The target is 4-oxalocrotonate tautomerase from Alteromonadales.

Target sequence: MPIQVIMSEGLVSKRSAQVLHQQLGQIFLDNHEISDNRFMLPNIVGEVVFVDRELTFSGLAVSPLVIVELRVPAFTFATEVQKKRFISEATELVLSHTHGKLSKESIWVNAVYTVDGMWGIAGQAYTNAQLQQAIVNAE

Starting nanobody, numbered sequentially along the chain like the target: QVQLQESGGGLVQAGGSLRLSCAASGNVNMNDLWGWYRQAPGKEREFVAAILSSGRTNYADSVKGRFTISRDNAKNTVYLQMNSLKPEDTAVYYCASGYLKYWGQGTQVTVSS

This is the structural model for those sequences.
């Protein structure tokens, strides 16, 4: 399950970015009540991408920016409570690491559903049903 | 509008404990993001601990298992319990609220070997 964090350079240290990425994966797992799931834990993957401060934009102007994007199975974020809690916690985690260098208005959190049957892990294609069963079997 | 005052700092020997307090006054939202940060001489301010609006707590790796953030909404106060203190924990400690808009003046923590 890829988690990408794109951010303007200089908002956080490399070490804080590593911690932030781990925390974003953890709050996803906690939000879905699968915090110690043996299938999902090793499948929390992704990266932090630092972008030149002159090349991030908001309102058609150069501006500090953070975008958090998750590529997730279609059965995740099934309730409005799950969506609202994740977006709130992810935004606050990013803010906590920026030491006041960023406002919450410059933080975007998006989830994108993967097409059913196109969840490729280690050369194997999974459907949403197969992923869900793999998670249940690894409780 | 919001004023934050840290207290509870001081000199302590390595292995000791301190409890920092952050008293908030004015039109404060105790259910916002709250954080503790620290700055050692010649270093940038660094993240220590946060309590999110959800009540989730998060810690820097260097303090995880030793420090605990908490809040008491009835007292308009946020705490940092610091256990097993090390010389590298020596810094000025700041609390922040209002999505890091409001900052206290700081309290000195000095850990001697």
């Amino acid at each position: 399950m890829p988690i990408q964090v794109i951010m303007s350079e200089g908002l956080v240290s490399k070490r804080s970015a590593q911690v932030l990425h781990q925390q974003l994966g953890q709050i996803f797992l906690d939000n879905h009540e699968i915090s110690d799931n043996r299938f999902m834990l090793p499948n929390i993957v992704g990266e932090v991408v630092f972008v030149d401060r002159e090349l991030t934009f908001s309102g058609l102007a150069v501006s500090p920016l953070v975008i958090v994007e998750l590529r997730v199975p279609a059965f995740t974020f099934a309730t409005e409570v799950q969506k609202k809690r994740f977006i709130s916690e992810a935004t606050e985690l990013v803010l906590s690491h920026t030491h006041g260098k960023l406002s919450k208005e410059s933080i975007w959190v998006n989830a994108v559903y993967t097409v059913d049957g196109m969840w490729g892990i280690a050369g194997q294609a999974y459907t949403n049903a197969q992923l869900q069963q793999a998670i249940v079997n690894a409780e | 509008q919001v004023q934050l005052q840290e207290s509870g700092g001081g000199l302590v020997q390595a292995g000791g404990s301190l409890r920092l307090s952050c008293a908030a006054s004015g039109n404060v939202n105790m259910n916002d993001l709250w954080g503790w940060y620290r700055q050692a001489p010649g270093k940038e301010r660094e993240f220590v601990a946060a309590i999110l609006s959800s009540g989730r707590t998060n810690y820097a790796d260097s303090v995880k298992g030793r420090f605990t953030i908490s809040r008491d909404n009835a007292k308009n106060t946020v705490y940092l319990q610091m256990n097993s203190l090390k010389p590298e924990d020596t810094a000025v400690y700041y609390c922040a609220s209002g999505y890091l808009k409001y900052w206290g003046q700081g309290t000195q923590v000095t850990v001697s070997s």

All structures and outcomes here come from computation, and none has been measured in an experiment.

What happens when the starting nanobody receives S53->K in CDR2, with Y99->W and L100->Y in CDR3?

Prediction: The variant is a far poorer predicted binder, and the starting design remains the current lead. In that design, binder S53 hydrogen-bonds to target E92, including through the backbone. Binder Y99 also hydrogen-bonds to E92 and lies against target E92, L95 and K104, while binder L100 rests on target H99 and G100. Every replacement is larger, so crowding is plausible, but the variant has no reliable modelled pose and the blame cannot be divided.

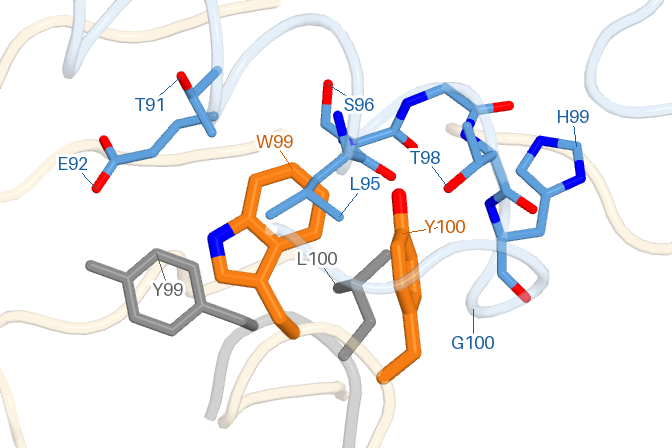
Y99->W and L100->Y laid onto the earlier pose near target E92, L95, H99 and G100, with old side chains in gray, new ones in orange and target residues in blue. Only one of the repeated predictions is pictured each time, with dashes for its possible hydrogen bonds; some don't hold up in repeat predictions, and the text doesn't count them.

How does the nanobody fare with R56->G and Y59->I, both in CDR2?

Prediction: This pair is expected to hurt badly and is dropped. Binder R56 forms salt bridges with target D30 and E89 and lies along target I27, whereas binder Y59 only grazes target Q23. Glycine removes both the reach and the positive charge that suit those acidic residues. That makes R56->G the likelier cause, although the edits come together and no dependable pose emerges.

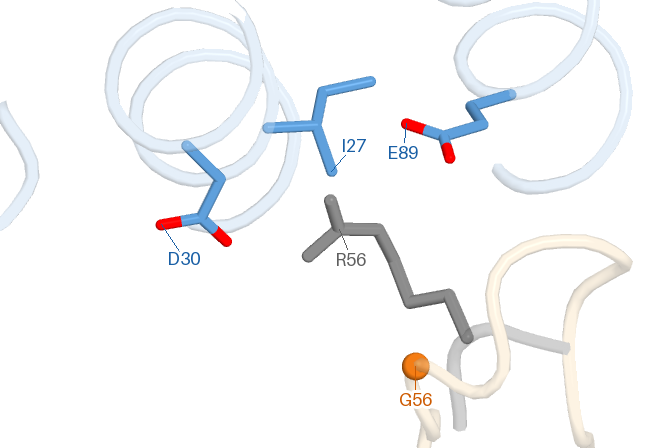
R56->G with target I27, D30 and E89.

What does L33->V do in CDR1?

Prediction: The edit is predicted to be severely damaging, so leucine stays. Binder L33 packs against target E92, a helix residue whose side chain offers a nonpolar stem as well as a charged tip. Valine is also hydrophobic, but it is shorter and branches closer to the backbone. It may fail to reach that surface, though the variant cannot be placed on the target with confidence.

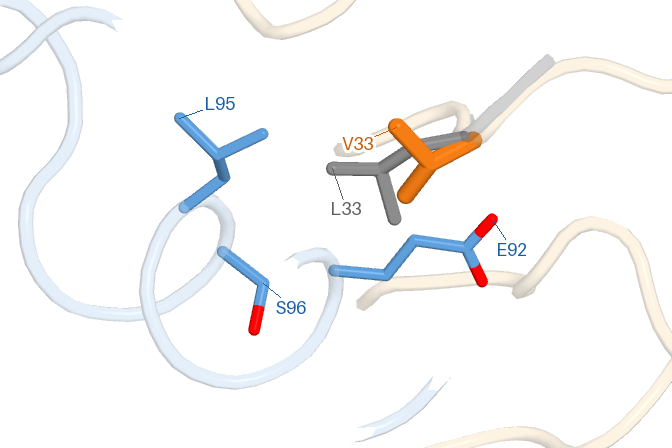
L33->V beside target E92, L95 and S96.

What follows from combining S54->N, R56->V and N58->K in CDR2?

Prediction: A much poorer predicted binder results, and the current lead is unchanged. Binder S54 hydrogen-bonds to target E89, R56 pairs with target D30 and E89, and N58 sits against target Q23 and L93. Valine cannot form salt bridges, and lysine brings a charge to a position next to a leucine. Either could be costly, but there is no trustworthy pose to show what happens.

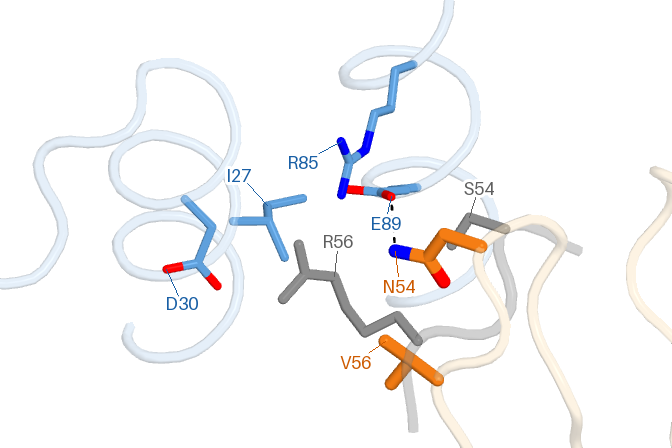
R56->V and S54->N near target I27, D30, R85 and E89.

What is the effect of L33->A in CDR1?

Prediction: Alanine is expected to hurt greatly and is not kept. Its methyl group offers little of the surface that binder L33 lays against target E92, and again no credible pose is found. Together with the valine variant, this suggests that the position needs leucine's length or shape in addition to nonpolar character.

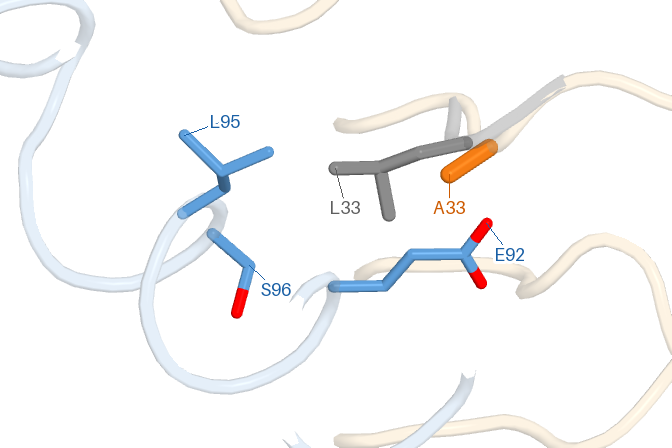
L33->A laid onto the earlier pose, with target E92, L95 and S96.

How does R56->Q in CDR2 compare with the current lead?

Prediction: It is predicted to be highly damaging, and arginine is retained. Glutamine is fairly long and can donate hydrogen bonds, but being neutral it cannot reproduce the salt bridges from binder R56 to target D30 and E89. The pose becomes uncertain with this edit alone. Arginine's pairing with those acids apparently outweighs its closeness to the like charge of target R85.

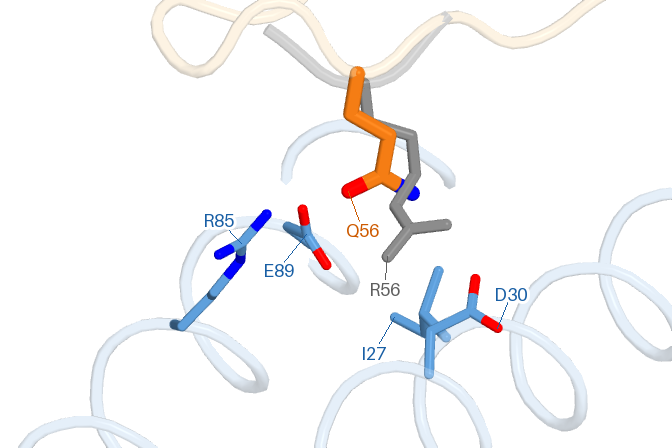
R56->Q laid onto the earlier pose, with target I27, D30, R85 and E89.

What comes of pairing S53->T in CDR2 with L100->M in CDR3?

Prediction: The pair is expected to help, and this variant becomes the current lead. Binder T53 keeps serine's hydrogen bonding to target E92 and now packs against that residue too, as befits a side chain with the same hydroxyl and an extra methyl group. Binder M100 only brushes target L95 and G100, where leucine lay against target H99 and G100. The contacts point toward threonine as the useful edit, but neither is tested alone.

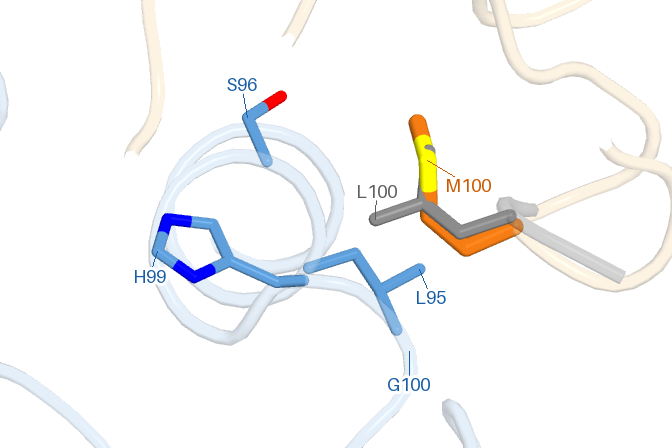
L100->M among target L95, S96, H99 and G100.

With T53 and M100 in place, what do L33->T in CDR1 and R56->K in CDR2 bring?

Prediction: Together they make a far poorer predicted binder, and neither is carried forward. In the current lead, binder L33 lies against target E92 and L95, and threonine is shorter and more polar. Lysine preserves the charge of binder R56 but lacks the broad guanidinium group that engages target D30 and E89. No reliable pose is obtained. Since shortening L33 is already costly by itself, this variant cannot tell us whether lysine would serve.

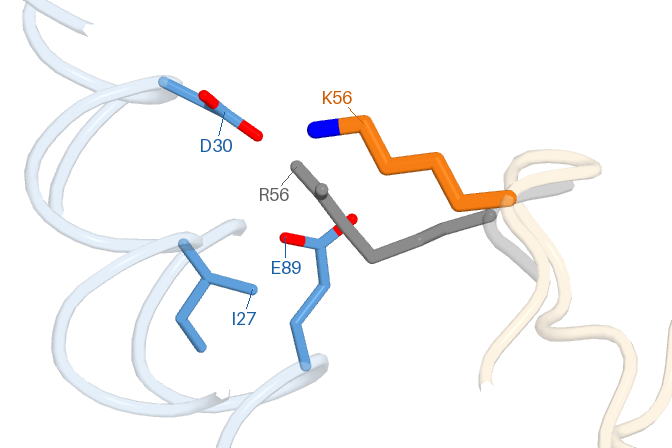
R56->K laid onto the earlier pose, with target I27, D30 and E89.

What does Y99->W in CDR3 do on its own?

Prediction: Tryptophan is expected to hurt, so the current lead stands. Binder Y99 now packs against target E92, L95 and K104 without its earlier hydrogen bond, and W99 touches the same residues. Elsewhere, binder D61 regains a salt bridge to target R15 that the starting design has. These contacts do not explain the decline, though the larger ring evidently finds no new partner.

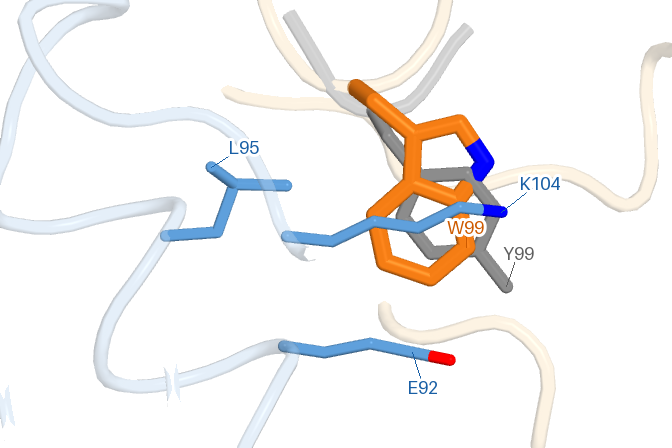
Y99->W with target E92, L95 and K104.

How does the design respond to N58->F in CDR2?

Prediction: The edit is predicted to be advantageous and joins the current lead. Binder N58 lies against target Q23 and L93, and F58 keeps those neighbours while reaching target I27 as well. An aromatic ring probably suits this largely hydrophobic patch between helices better than a small polar amide does. The gain comes despite some lost packing nearby, as binder L52 leaves target L93, S54 eases off target E89, and R56 leaves target I27.

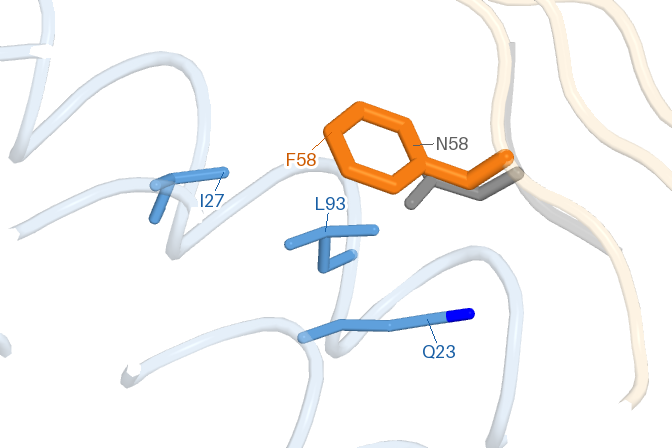
N58->F with target Q23, I27 and L93.

What happens with Y99->G in CDR3?

Prediction: Glycine is predicted to be tolerated, with about the same result as the current lead, which keeps its tyrosine. The packing of binder Y99 against target E92, L95 and K104 shrinks to a faint touch on L95. Losing a whole ring at so little cost suggests that it contributes little on balance. A residue can sit in the interface without holding it together.

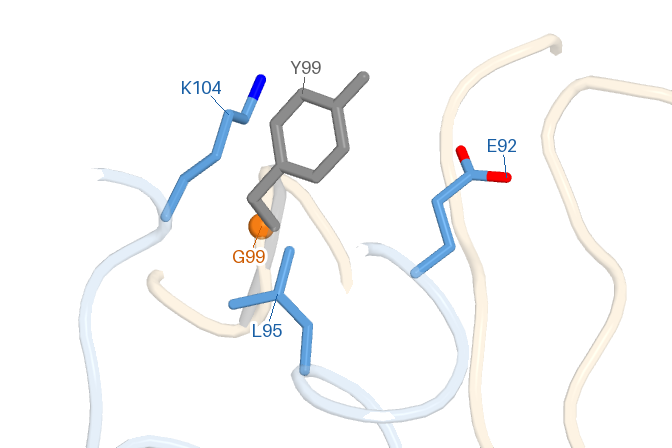
Y99->G near target E92, L95 and K104.

What is the outcome of A50->V, T53->D and Y59->V, all in CDR2?

Prediction: The combination is expected to hurt considerably and is set aside. Binder D53 keeps the backbone hydrogen bond to target E92 but loses threonine's other bonding and packing there, and it places an acid beside an acid. Binder V59 loses the backbone hydrogen bond that Y59 makes to target Q23 in the current lead, while V50, like alanine, only skims target S96.

Binder L33, L52 and R56 pick up some packing, but framework residues Y37 and F47 stop packing against target S96, and binder R45 loses its backbone hydrogen bond to target H99. Charge repulsion at D53 is a plausible contributor, though it is not isolated.

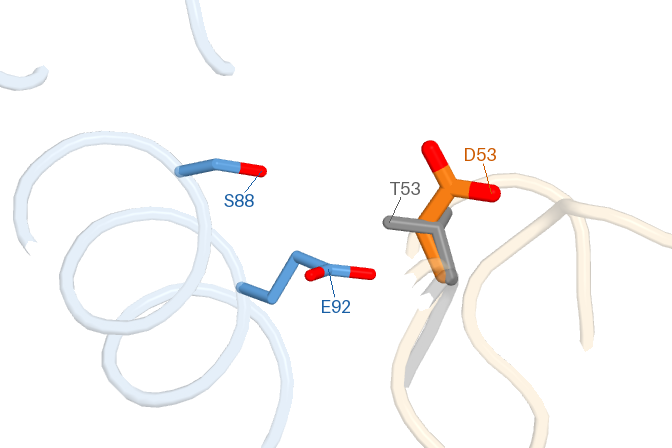
T53->D with target S88 and E92.

How do L52->I, R56->Y and F58->V in CDR2 work out together?

Prediction: This is a much poorer predicted binder, so the current lead is kept. Binder Y56 hydrogen-bonds to target D30 and lies against target Q26 and I27, but the salt bridges are gone. Binder V58 leaves the patch of target Q23, I27 and L93 for target S96 and H97, while I52 adds target L93 to leucine's contacts with E89 and E92.

The whole pose shifts, costing binder Y37 its hold on target S96 and H99 and bringing binder D32 near the like charge of target E92. The new contacts appear not to make up for those surrendered.

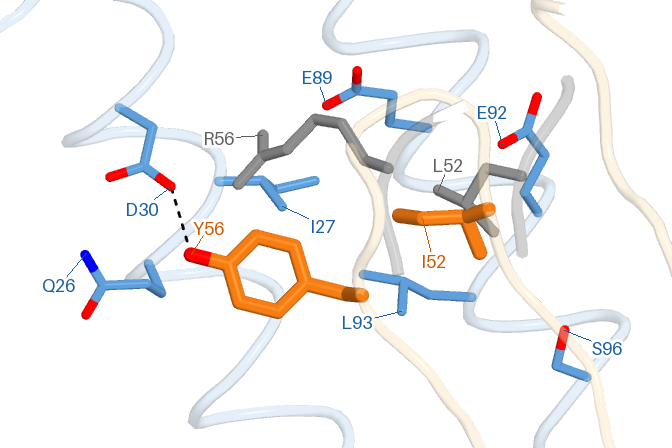
L52->I and R56->Y with target Q26, I27, D30, E89, E92 and L93.

What does R56->L in CDR2 do to the current lead?

Prediction: Leucine is predicted to be damaging and is not adopted. Binder R56 packs against target D30 and forms salt bridges with D30 and E89, whereas L56 makes only glancing contact with E89. A nonpolar side chain has little to offer these carboxylates. As with glutamine, the loss is consistent with a need for a long, positively charged residue.

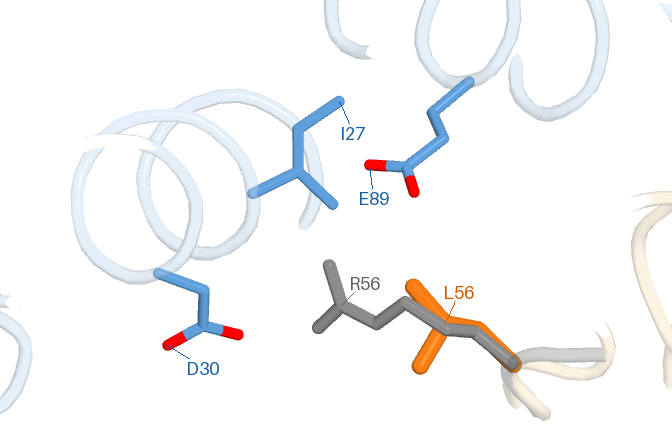
R56->L with target I27, D30 and E89.

What results from R56->N and F58->M in CDR2, combined with Y99->R in CDR3?

Prediction: These edits are expected to hurt a great deal, and none is kept. Binder N56 has only slight contact with target I27, D30 and E89, with no salt bridges. Binder M58 covers the same target residues as phenylalanine. Binder R99 forms a salt bridge with target E92 and stays against L95, but leaves target K104. Elsewhere, binder L33 loses target L95 and Y59 loses its bond to target Q23, while S54 regains packing on target E89. Given the other variants, removing R56 is the leading suspect, and the new salt bridge does not rescue the design.

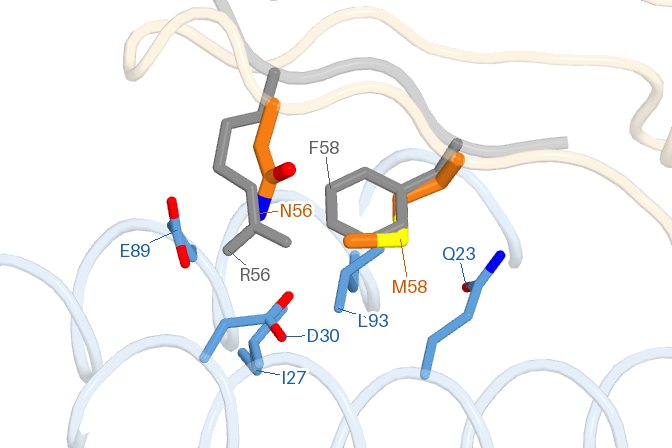
F58->M and R56->N with target Q23, I27, D30, E89 and L93.

What is the joint effect of N31->S in CDR1, G55->D in CDR2 and Y99->D in CDR3?

Prediction: The variant is a better predicted binder and takes over as the current lead. Binder D99 gives up tyrosine's packing against target E92, stays against L95, and forms a salt bridge with target K104. Binder positions 31 and 55 make no lasting target contact before or after. The gain comes even though binder D32 now lies near target E92 and binder R45 loses its backbone bond to target H99. Trading a dispensable ring for a charge pair is an appealing explanation, but the other edits could contribute indirectly.

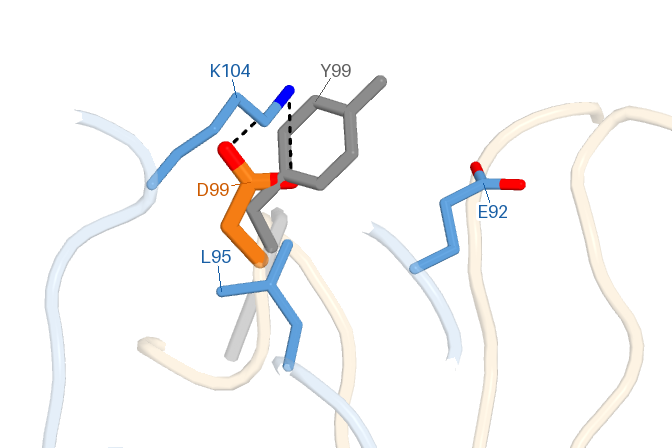
Y99->D with target E92, L95 and K104.

How does L52->Q in CDR2 affect the design?

Prediction: Glutamine is predicted to be very damaging, and leucine remains. Binder L52 packs against target E89 and E92, whereas Q52 has no persistent target contact. The pose shifts, and framework residues Y37 and F47 lose their packing against target S96 and H97, respectively. Although its neighbours are acidic, leucine probably works by covering their nonpolar stems, a job that a polar amide does less well.

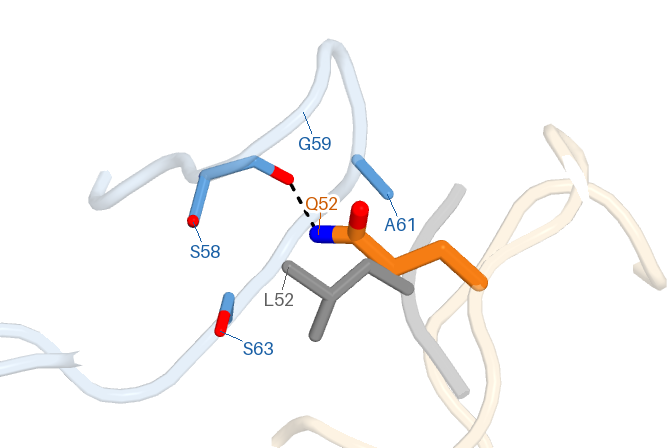
L52->Q, with the old binder laid onto the new pose, near target S58, G59, A61 and S63.

The best design overall carries N31->S, S53->T, G55->D, N58->F, Y99->D and L100->M. It is a far better predicted binder than the starting nanobody, and its interface is modelled with confidence.

Final sequence: QVQLQESGGGLVQAGGSLRLSCAASGNVNMSDLWGWYRQAPGKEREFVAAILTSDRTFYADSVKGRFTISRDNAKNTVYLQMNSLKPEDTAVYYCASGDMKYWGQGTQVTVSS

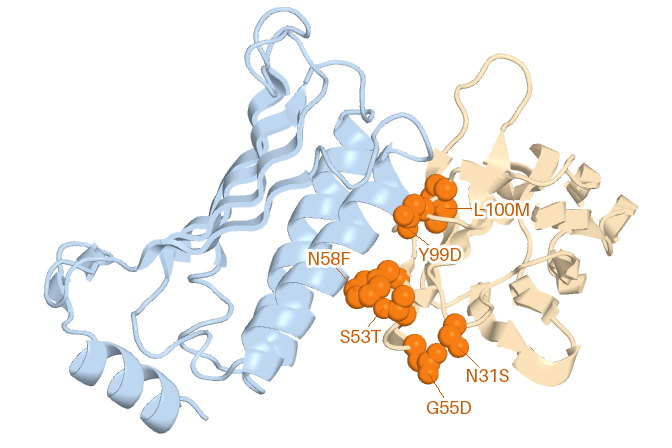
The whole final complex, with the target in pale blue, the binder in pale orange and the side chains that differ from the start as orange spheres.

For this target, the predictions favor a binder that meets its acidic helical surface with both charge and close packing. Arginine at binder position 56 pairs with target D30 and E89. Leucines at binder positions 33 and 52 cover target E92, along with L95 and E89 respectively, and small hydroxyl side chains at binder positions 53 and 54 hydrogen-bond to E92 and E89. Phenylalanine at binder position 58 suits the patch of target Q23, I27 and L93. The aromatic framework residues Y37, F47 and W103, which no variant edits, rest on target S96, H97 and H99, where binder M100 also contributes in the final model. Binder position 99 needs no ring, and an aspartate there can pair with target K104, although its benefit is seen only alongside other edits.

The predictions argue against replacing binder R56, shortening L33, putting glutamine at position 52 or enlarging position 99 to tryptophan. More tentatively, they also disfavor an acid at binder position 53, directly beside target E92.